# Designing a minibinder for a putative DNA-binding domain-containing protein

The target is a putative DNA-binding domain-containing protein from Cyclobacteriaceae.

Target sequence: MFLPIKNDDFIKELLKKEEGQTLDFKKTISDCYKIAKTLVAFANTSGGVIAIGISDQKKITGVDPEEEIFMIEKASREYCHPQIAYSIEVYEIDYLEEEQLDEEISIVLITVPKAQFKHYLKEKSGKLISYIRDKDESLPEINPS

Starting minibinder: QIQKLLERIKSRLPNILFIFPDDVDKDDPEEVGEIFYEILFLDDNVQEFFGNLSEEVKEELKKIKEEYEEIIKKLQ

Structure prediction before any mutation:
């Protein structure tokens, strides 16, 4: 059980940032295999944060934290080899842009550290492919392993 | 002792849940400490995404980082 954070100033500053080498925005995690590419890419390159509950247009849409956390745990356990280490923060937002929200909404920040050892995406075939982060994209690494 | 440093981190960062790979021995302070170090200290840019860090907490984390690095250096 996590203890949510209320810090509207921090969230306002986060929304000013652009996706890139160490930051990825996601509205929700719907595909464990796909997000595992980003988990591996962050771990292999410079680390990074996935902010879940924020759209591509930088709108806070919110998520159910337990559902998103489950998807991240599943992605790491099933598709990352070895599994990644990471941390979780849950933020609750009551006001946005001078308007009180009808319901409190939550976003989840997943922090993935740069790992000391290379990680791989385990493809559904069982093949292991390294991913790296290049700007705002998570791409397979061209070098053979 | 690494265990005491880990407890200081947890007490200052109660809103952060740290998730370890299944093969990490959670009773081994050295294995656990390496994960905390990677998440909190290895890359200064990542610390900017923790929304619960006052300047006082940041100063204490800097001290913890230095103490941890000294302990690890002596173990080598």
């Amino acid at each position: 059980m996590f203890l949510p954070i209320k810090n509207d100033d921090f969230i306002k500053e986060l929304l000013k940032k652009e996706e890139g080498q160490t930051l990825d925005f996601k509205k929700t995690i719907s595909d464990c295999y796909k997000i595992a590419k980003t988990l591996v890419a962050f771990a292999n390159t410079s680390g990074g944060v996935i902010a879940i509950g924020i759209s591509d247009q930088k709108k806070i849409t919110g998520v159910d934290p337990e559902e998103e956390i489950f998807m991240i745990e599943k992605a790491s356990r099933e598709y990352c080899h070895p599994q990644i280490a990471y941390s979780i923060e849950v933020y609750e937002i009551d006001y946005l842009e001078e308007e009180q929200l009808d319901e409190e909404i939550s976003i989840v920040l997943i922090t993935v550290p740069k790992a000391q050892f290379k990680h791989y995406l385990k493809e559904k075939s069982g093949k292991l492919i390294s991913y790296i982060r290049d700007k705002d994209e998570s791409l397979p690494e061209i070098n053979p392993s | 002792q690494i265990q005491k440093l880990l407890e200081r981190i947890k007490s200052r960062l109660p809103n952060i849940l740290f998730i370890f790979p299944d093969d990490v021995d959670k009773d081994d302070p050295e294995e656990v400490g390496e994960i905390f170090y990677e998440i909190l200290f290895l890359d200064d840019n990542v610390q900017e995404f923790f929304g619960n860090l006052s300047e006082e907490v940041k100063e204490e984390l800097k001290k913890i980082k230095e103490e941890y690095e000294e302990i690890i250096k002596k173990l080598q």

All structures and binding effects described here come from computation rather than experiment.

## Trial 1: I19L

Binder Ile19 sits in a strand, pairs its backbone with target Tyr86, and packs against target Tyr86 and Ile88. The mutation I19L is predicted to be very harmful, leaving no reliable binding pose. Leucine is equally large but branches farther from the backbone, so isoleucine's shape and preference for strands probably matter here.

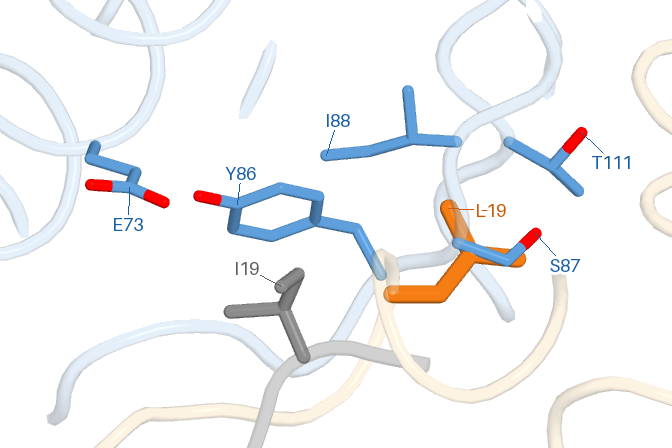
Close-up of I19L, overlaid on the earlier pose near target Tyr86 and Ile88, with the old side chain gray, the new one orange and target residues blue. In every panel, a dashed line is a polar contact in that particular model; the text counts only contacts that most of the models share.

## Trial 2: D22W

Binder Asp22, in a loop, forms a salt bridge with target Arg77 and hydrogen-bonds to target Gln83. D22W scores far below the incumbent, the best design so far, and the model cannot place the binder with confidence. Tryptophan brings bulk and no charge to a polar site that likely needs the carboxylate.

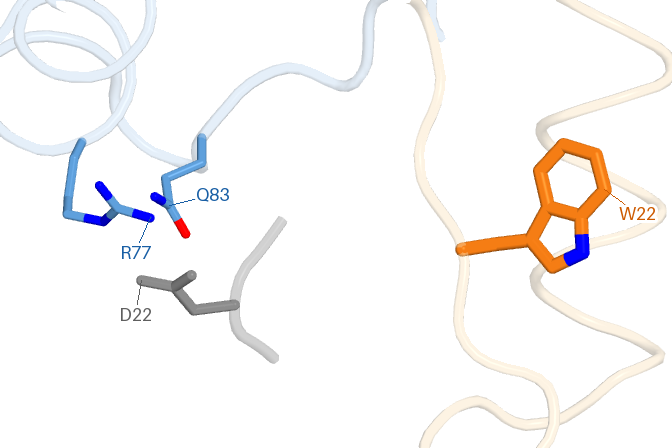
D22W overlaid on the earlier pose, with target Arg77 and Gln83.

## Trial 3: F18S and E34I

In the binder, strand residue Phe18 rests on target Ser87, while Glu34 in the second helix hydrogen-bonds to target Gln116. Together, F18S and E34I are predicted to be very harmful. No dependable pose emerges. Losing the ring's packing, the hydrogen bond or both could be responsible.

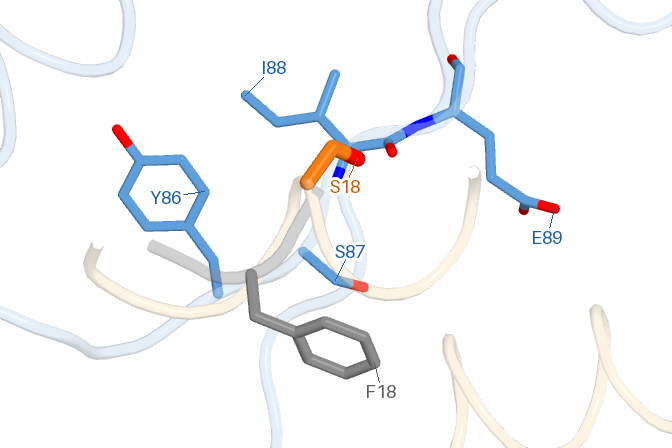
F18S overlaid on the earlier pose, beside target Tyr86 through Glu89.

## Trial 4: I35P and D43E

I35P replaces a residue of the binder's second helix that packs against target Ala85, and D43E alters a loop residue that only grazes target Ser46. The pair scores far below the incumbent, with no convincing pose. Proline is the likelier culprit because it disrupts helical hydrogen bonding, although neither mutation is tested alone.

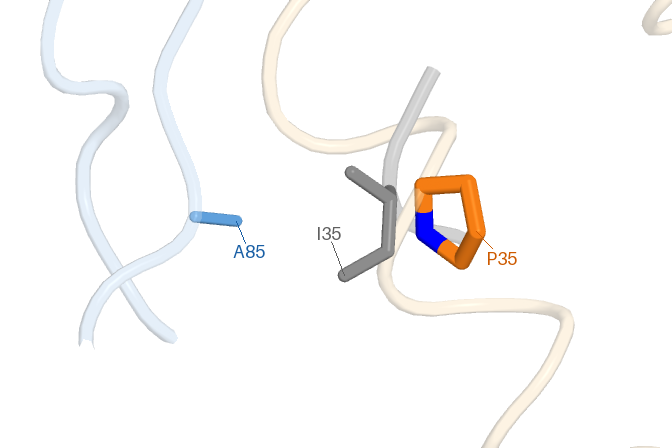
I35P shown with target Ala85.

## Trial 5: F18Y

F18Y adds a hydroxyl to the binder ring that lies against target Ser87. This small addition is predicted to be very harmful, and the binding pose becomes uncertain. The contacts do not explain why, though the ring may occupy a space too tight or too nonpolar for a hydroxyl.

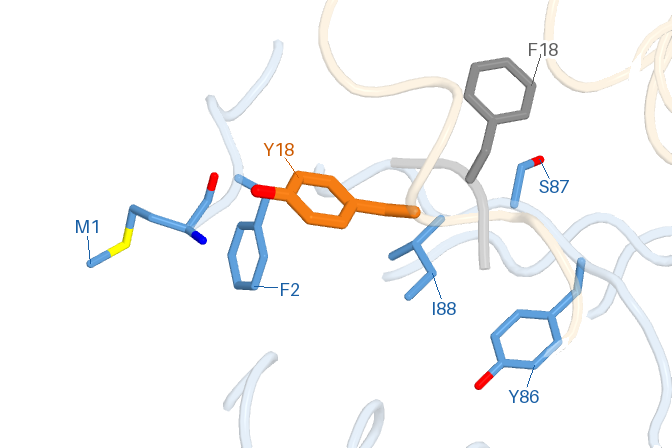
F18Y overlaid on the earlier pose, with target Met1, Phe2 and Tyr86 through Ile88.

## Trial 6: P14K and N15H

P14K and N15H change the loop before the binder's strand. Binder Pro14 brushes target Leu3, while binder Asn15 hydrogen-bonds to that residue's backbone and packs against target Leu3 and Ile5. The variant scores far below the incumbent and has no trustworthy pose. Lysine may loosen the loop, or histidine may fail to reproduce asparagine's bonding geometry.

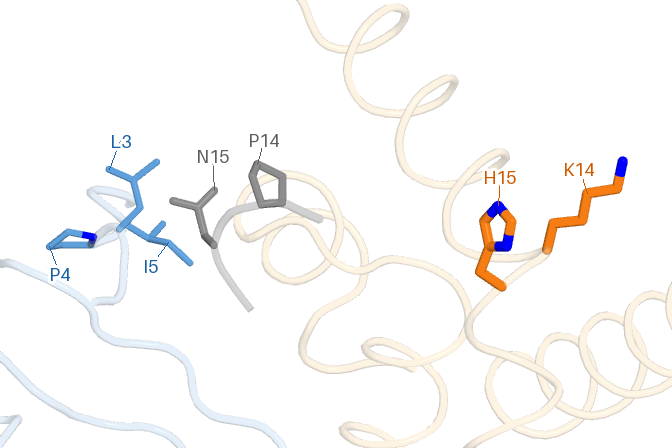
P14K and N15H overlaid on the earlier pose, near target Leu3, Pro4 and Ile5.

## Trial 7: I16T and E48Q

Binder Ile16, just before the strand, packs against target Glu89, and binder Glu48 in the third helix forms a salt bridge with target Lys17. Combining I16T with E48Q is predicted to be harmless but no improvement, so the incumbent stays.

Binder Thr16 keeps the packing and adds a hydrogen bond to target Glu89, while binder Gln48 hydrogen-bonds to target Lys17. Elsewhere, the binder gains contacts with target Thr22 and Pro113 and loses a hydrogen bond to target Asn7. The gains and losses may roughly cancel.

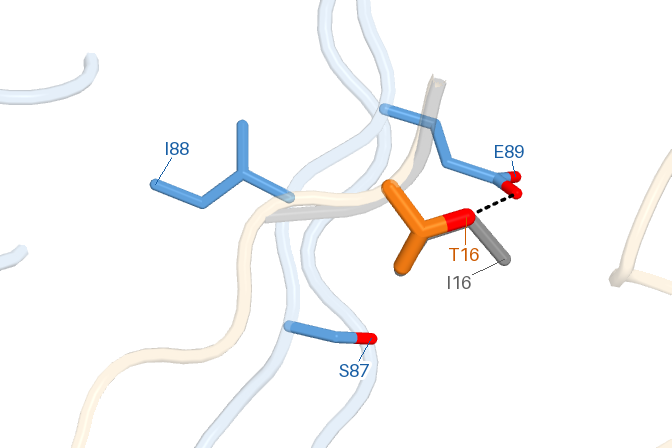
I16T beside target Ser87, Ile88 and Glu89.

## Trial 8: L17Y and D44E

Binder Leu17 pairs its strand backbone with target Ile88 and packs against it, whereas binder Asp44 in the third helix has no lasting target contact. L17Y with D44E is predicted to be helpful, and both mutations enter the incumbent.

Binder Tyr17 preserves the backbone pairing, packs against target Phe2 and hydrogen-bonds to the backbone of target Leu3. Binder Asn15 also gains a hydrogen bond to the backbone of target Pro4, while binder Glu44 stays clear of the target. A better hold on the target's N-terminal loop is a plausible reason, but tyrosine's contribution is not isolated.

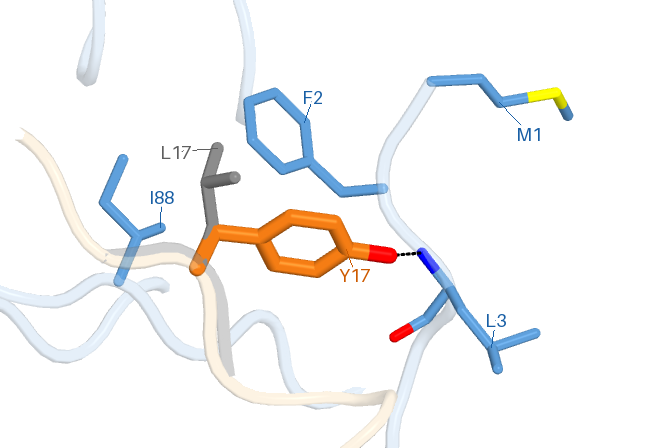
L17Y with target Met1, Phe2, Leu3 and Ile88.

## Trial 9: N15I and D23T

Binder Asn15 now hydrogen-bonds to the backbone of target Leu3 and Pro4, while binder loop residue Asp23 only skims target Gln83. With N15I and D23T, the design scores far below the incumbent and no longer docks reliably. Isoleucine's side chain cannot form hydrogen bonds. Both replacements of binder Asn15 have fared badly, suggesting that its amide matters, though each came with another mutation.

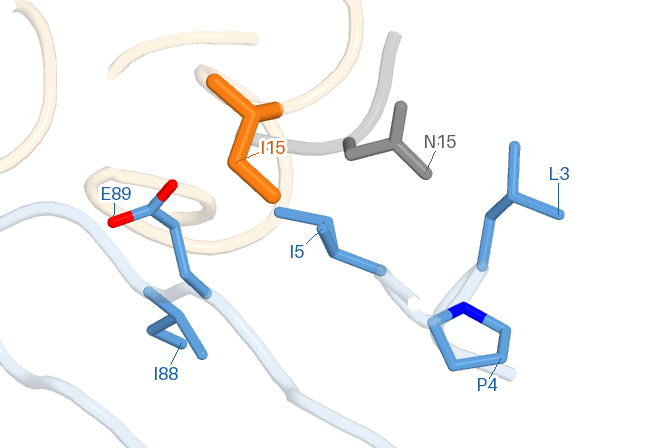
N15I overlaid on the earlier pose, with target Leu3, Pro4, Ile5, Ile88 and Glu89.

## Trial 10: Y17Q and E34R

Y17Q removes the binder ring that reaches target Phe2 and Leu3, and E34R reverses the charge of the binder residue bonded to target Gln116. The predicted effect is harmless, with no clear gain, and the incumbent is kept.

Binder Gln17 retains the backbone pairing with target Ile88 and packs against it, while binder Arg34 hardly reaches target Gln116. Unless the mutations offset each other, neither the tyrosine ring nor the bond to target Gln116 appears essential.

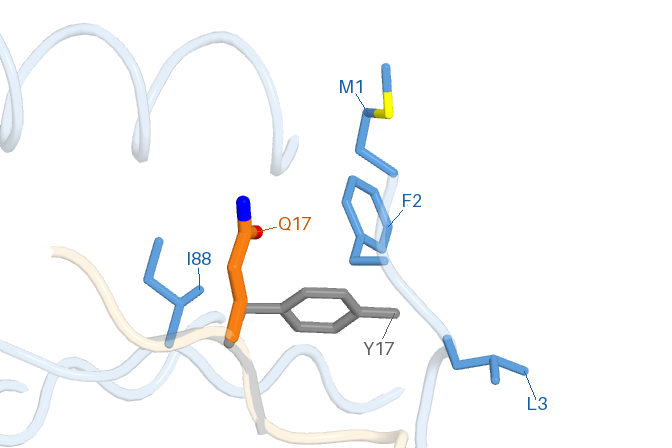
Y17Q with target Met1, Phe2, Leu3 and Ile88.

## Trial 11: I16T and Y17E

I16T and Y17E alter neighbors in the binder: Ile16 lies against target Glu89, and Tyr17 contacts target Phe2, Leu3 and Ile88. This variant scores below the incumbent.

Binder Thr16 again hydrogen-bonds to target Glu89. Binder Glu17 keeps the strand pairing and touches target Phe2, but the hydrogen bond to target Leu3 disappears, as does one from binder Gly51 to target Glu89. Threonine at 16 and glutamine at 17 were each tolerated in other pairs, so negative charge in these largely nonpolar surroundings is the likelier problem.

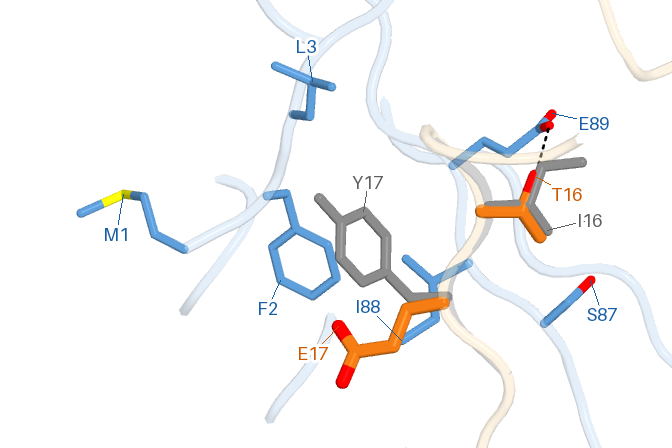
I16T and Y17E with target Met1 through Leu3 and Ser87 through Glu89.

## Trial 12: N52G

Binder Asn52, in the loop after the third helix, packs against target Ile5. Removing its side chain with N52G is predicted to be helpful, and the mutation is carried forward.

Binder Gly52 makes only glancing contact with target Ile5, Glu89 and Tyr91, and the backbone hydrogen bond from binder Gly51 to target Glu89 is lost. The contacts do not account for the gain. Glycine may let the loop turn with less strain.

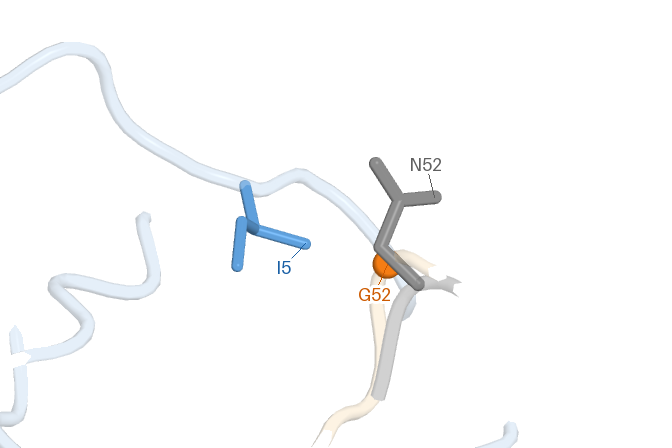
N52G beside target Ile5.

## Trial 13: I16V and E48K

I16V shortens the binder side chain on target Glu89, while E48K reverses the charge of the binder's partner for target Lys17. The combination is predicted to be harmful.

Binder Val16 still packs against target Glu89, but binder Lys48 loses the salt bridge and merely brushes target Phe10. Repulsion between the lysines is a reasonable inference, although valine may share the cost.

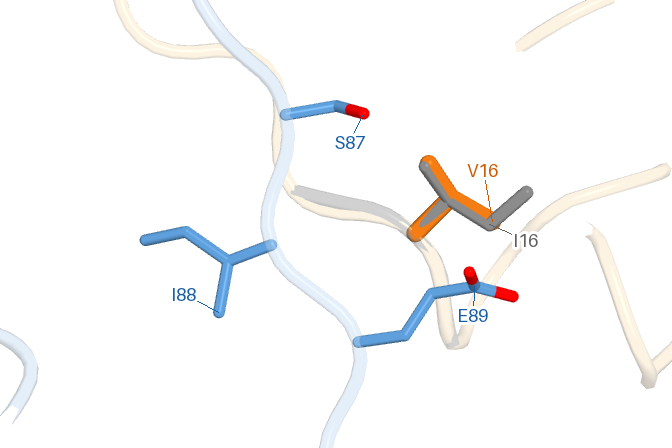
I16V beside target Ser87, Ile88 and Glu89.

## Trial 14: I16Y

I16Y puts an aromatic ring where binder Ile16 meets target Glu89. It scores below the incumbent. Binder Tyr16 keeps that contact and also reaches target Ile5, so more contact need not mean a better design. The ring may crowd a site suited to a compact side chain.

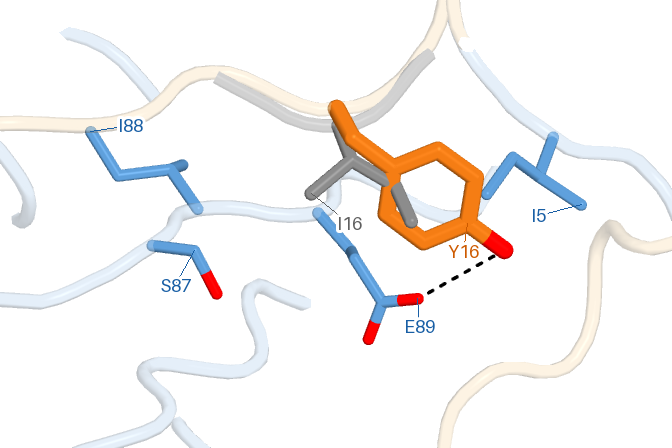
I16Y with target Ile5 and Ser87 through Glu89.

## Trial 15: L42G and F49M

Binder Leu42, in the second helix, now barely reaches target Lys114. Binder Phe49, in the third, packs against target Leu14, Lys17, Leu23 and Val49. L42G with F49M scores above the incumbent and replaces it.

Binder Gly42 has no persistent target contact, and binder Met49 keeps the packing on target Leu23 and Val49. Binder Val46 gains contact with target Thr22, while binder Glu38 leaves target Pro113. Flexible methionine may seat the helix better on this hydrophobic patch, or glycine may ease its approach; the effects cannot be separated.

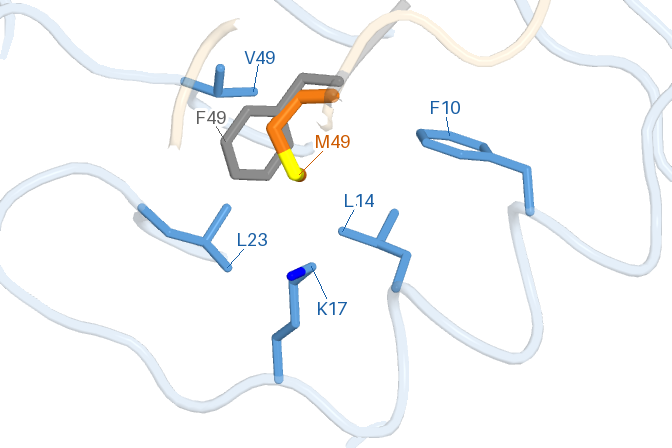
F49M among target Phe10, Leu14, Lys17, Leu23 and Val49.

## Trial 16: N45A and G51N

Binder Asn45 in the third helix lightly touches target Thr22, and binder loop residue Gly51 uses its backbone to hydrogen-bond to target Asn7 and Tyr91. The prediction for N45A with G51N is very harmful.

Binder Ala45 still grazes target Thr22, but binder Asn51 loses glycine's bonds and only brushes target Phe10. Binder Gly52 takes over the bond to target Asn7, while packing on target Thr22, Leu23 and Ala85 is lost. Such scattered losses suggest a shifted binder, perhaps because the turn needs glycine at 51.

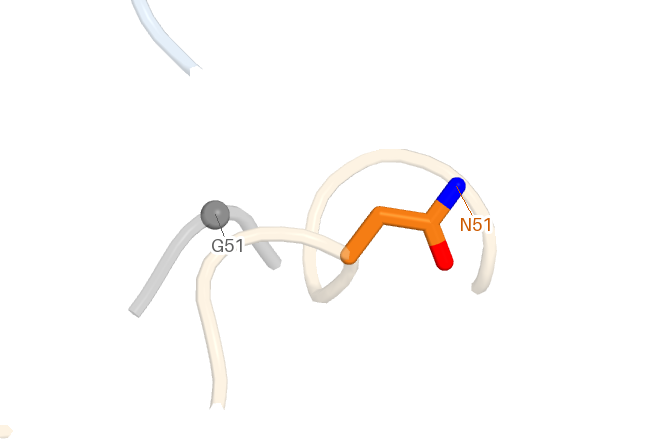
G51N, with the old binder overlaid on the new pose and no target residue close enough to be drawn.

## Trial 17: E48I and G51E

E48I replaces the binder's salt-bridge partner for target Lys17, and G51E adds a side chain where the binder's backbone bonds to target Asn7 and Tyr91. The pair scores below the incumbent.

Binder Ile48 packs against target Phe10, Leu23 and Val49. Binder Glu51 touches target Phe10 and takes over the salt bridge, but glycine's hydrogen bonds are gone. The binder gains contacts with target Thr111, Pro113 and Gln116 and loses packing on target Thr22, Ala85 and Ser87. The new contacts apparently fail to repay the rearrangement, again pointing to binder Gly51 without isolating it.

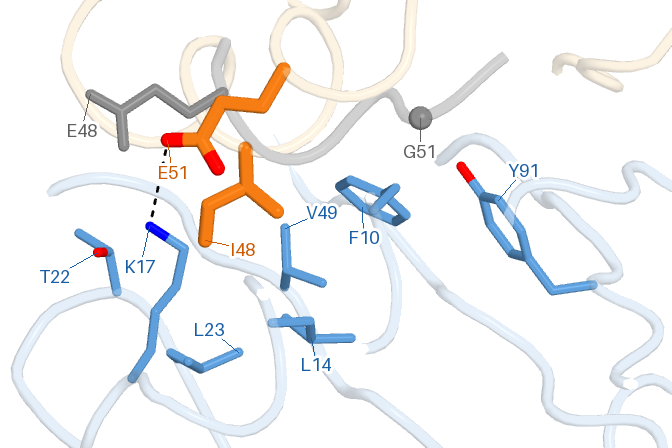
E48I and G51E with target Phe10, Lys17, Leu23, Val49 and Tyr91.

## The final design

The best design comes from trial 15 and carries L17Y, L42G, D44E, F49M and N52G. It scores far above the starting design, and its interface is predicted with confidence.

Final sequence: QIQKLLERIKSRLPNIYFIFPDDVDKDDPEEVGEIFYEILFGDENVQEMFGGLSEEVKEELKKIKEEYEEIIKKLQ

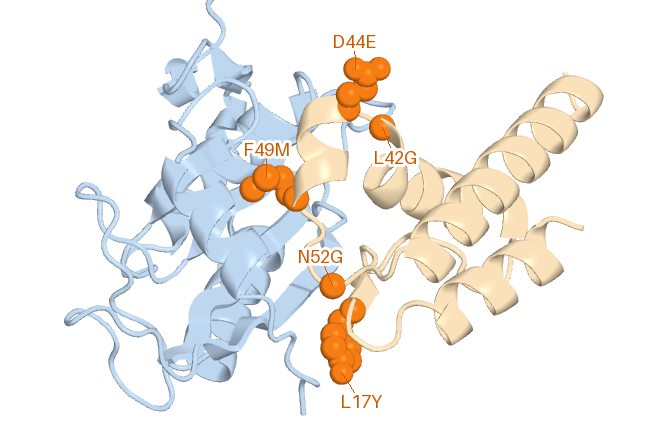
The whole final complex, with the target pale blue, the binder pale orange and side chains that differ from the start as orange spheres.

## What this target wants from a binder

The predictions favor a binder strand that pairs, through positions 17 and 19, with target Ile88 and Tyr86. Binder Phe18 and Ile19 should stay, since even close substitutes fare very badly. Binder position 17 appears to accept tyrosine or glutamine, while glutamate looks unfavorable, and position 16 seems to prefer a compact side chain to a ring.

On either side of the strand, the predictions favor binder Asn15 for the backbone of target Leu3 and Pro4, and binder Asp22 for target Arg77 and Gln83. Binder Pro21, Ile35 and Ile39 supply nonpolar packing around target Ala85 and Tyr86, and proline at 35 is best avoided.

In the binder's third helix and following loop, the favored pattern is Val46 against target Thr22, glutamate or possibly glutamine at 48 for target Lys17, and Met49 on target Leu23 and Val49. Binder Phe50 packs against target Glu89 and Thr111, followed by glycines at 51 and 52. Positive charge at binder position 48 and side chains at 51 look costly, though that evidence comes from paired mutations.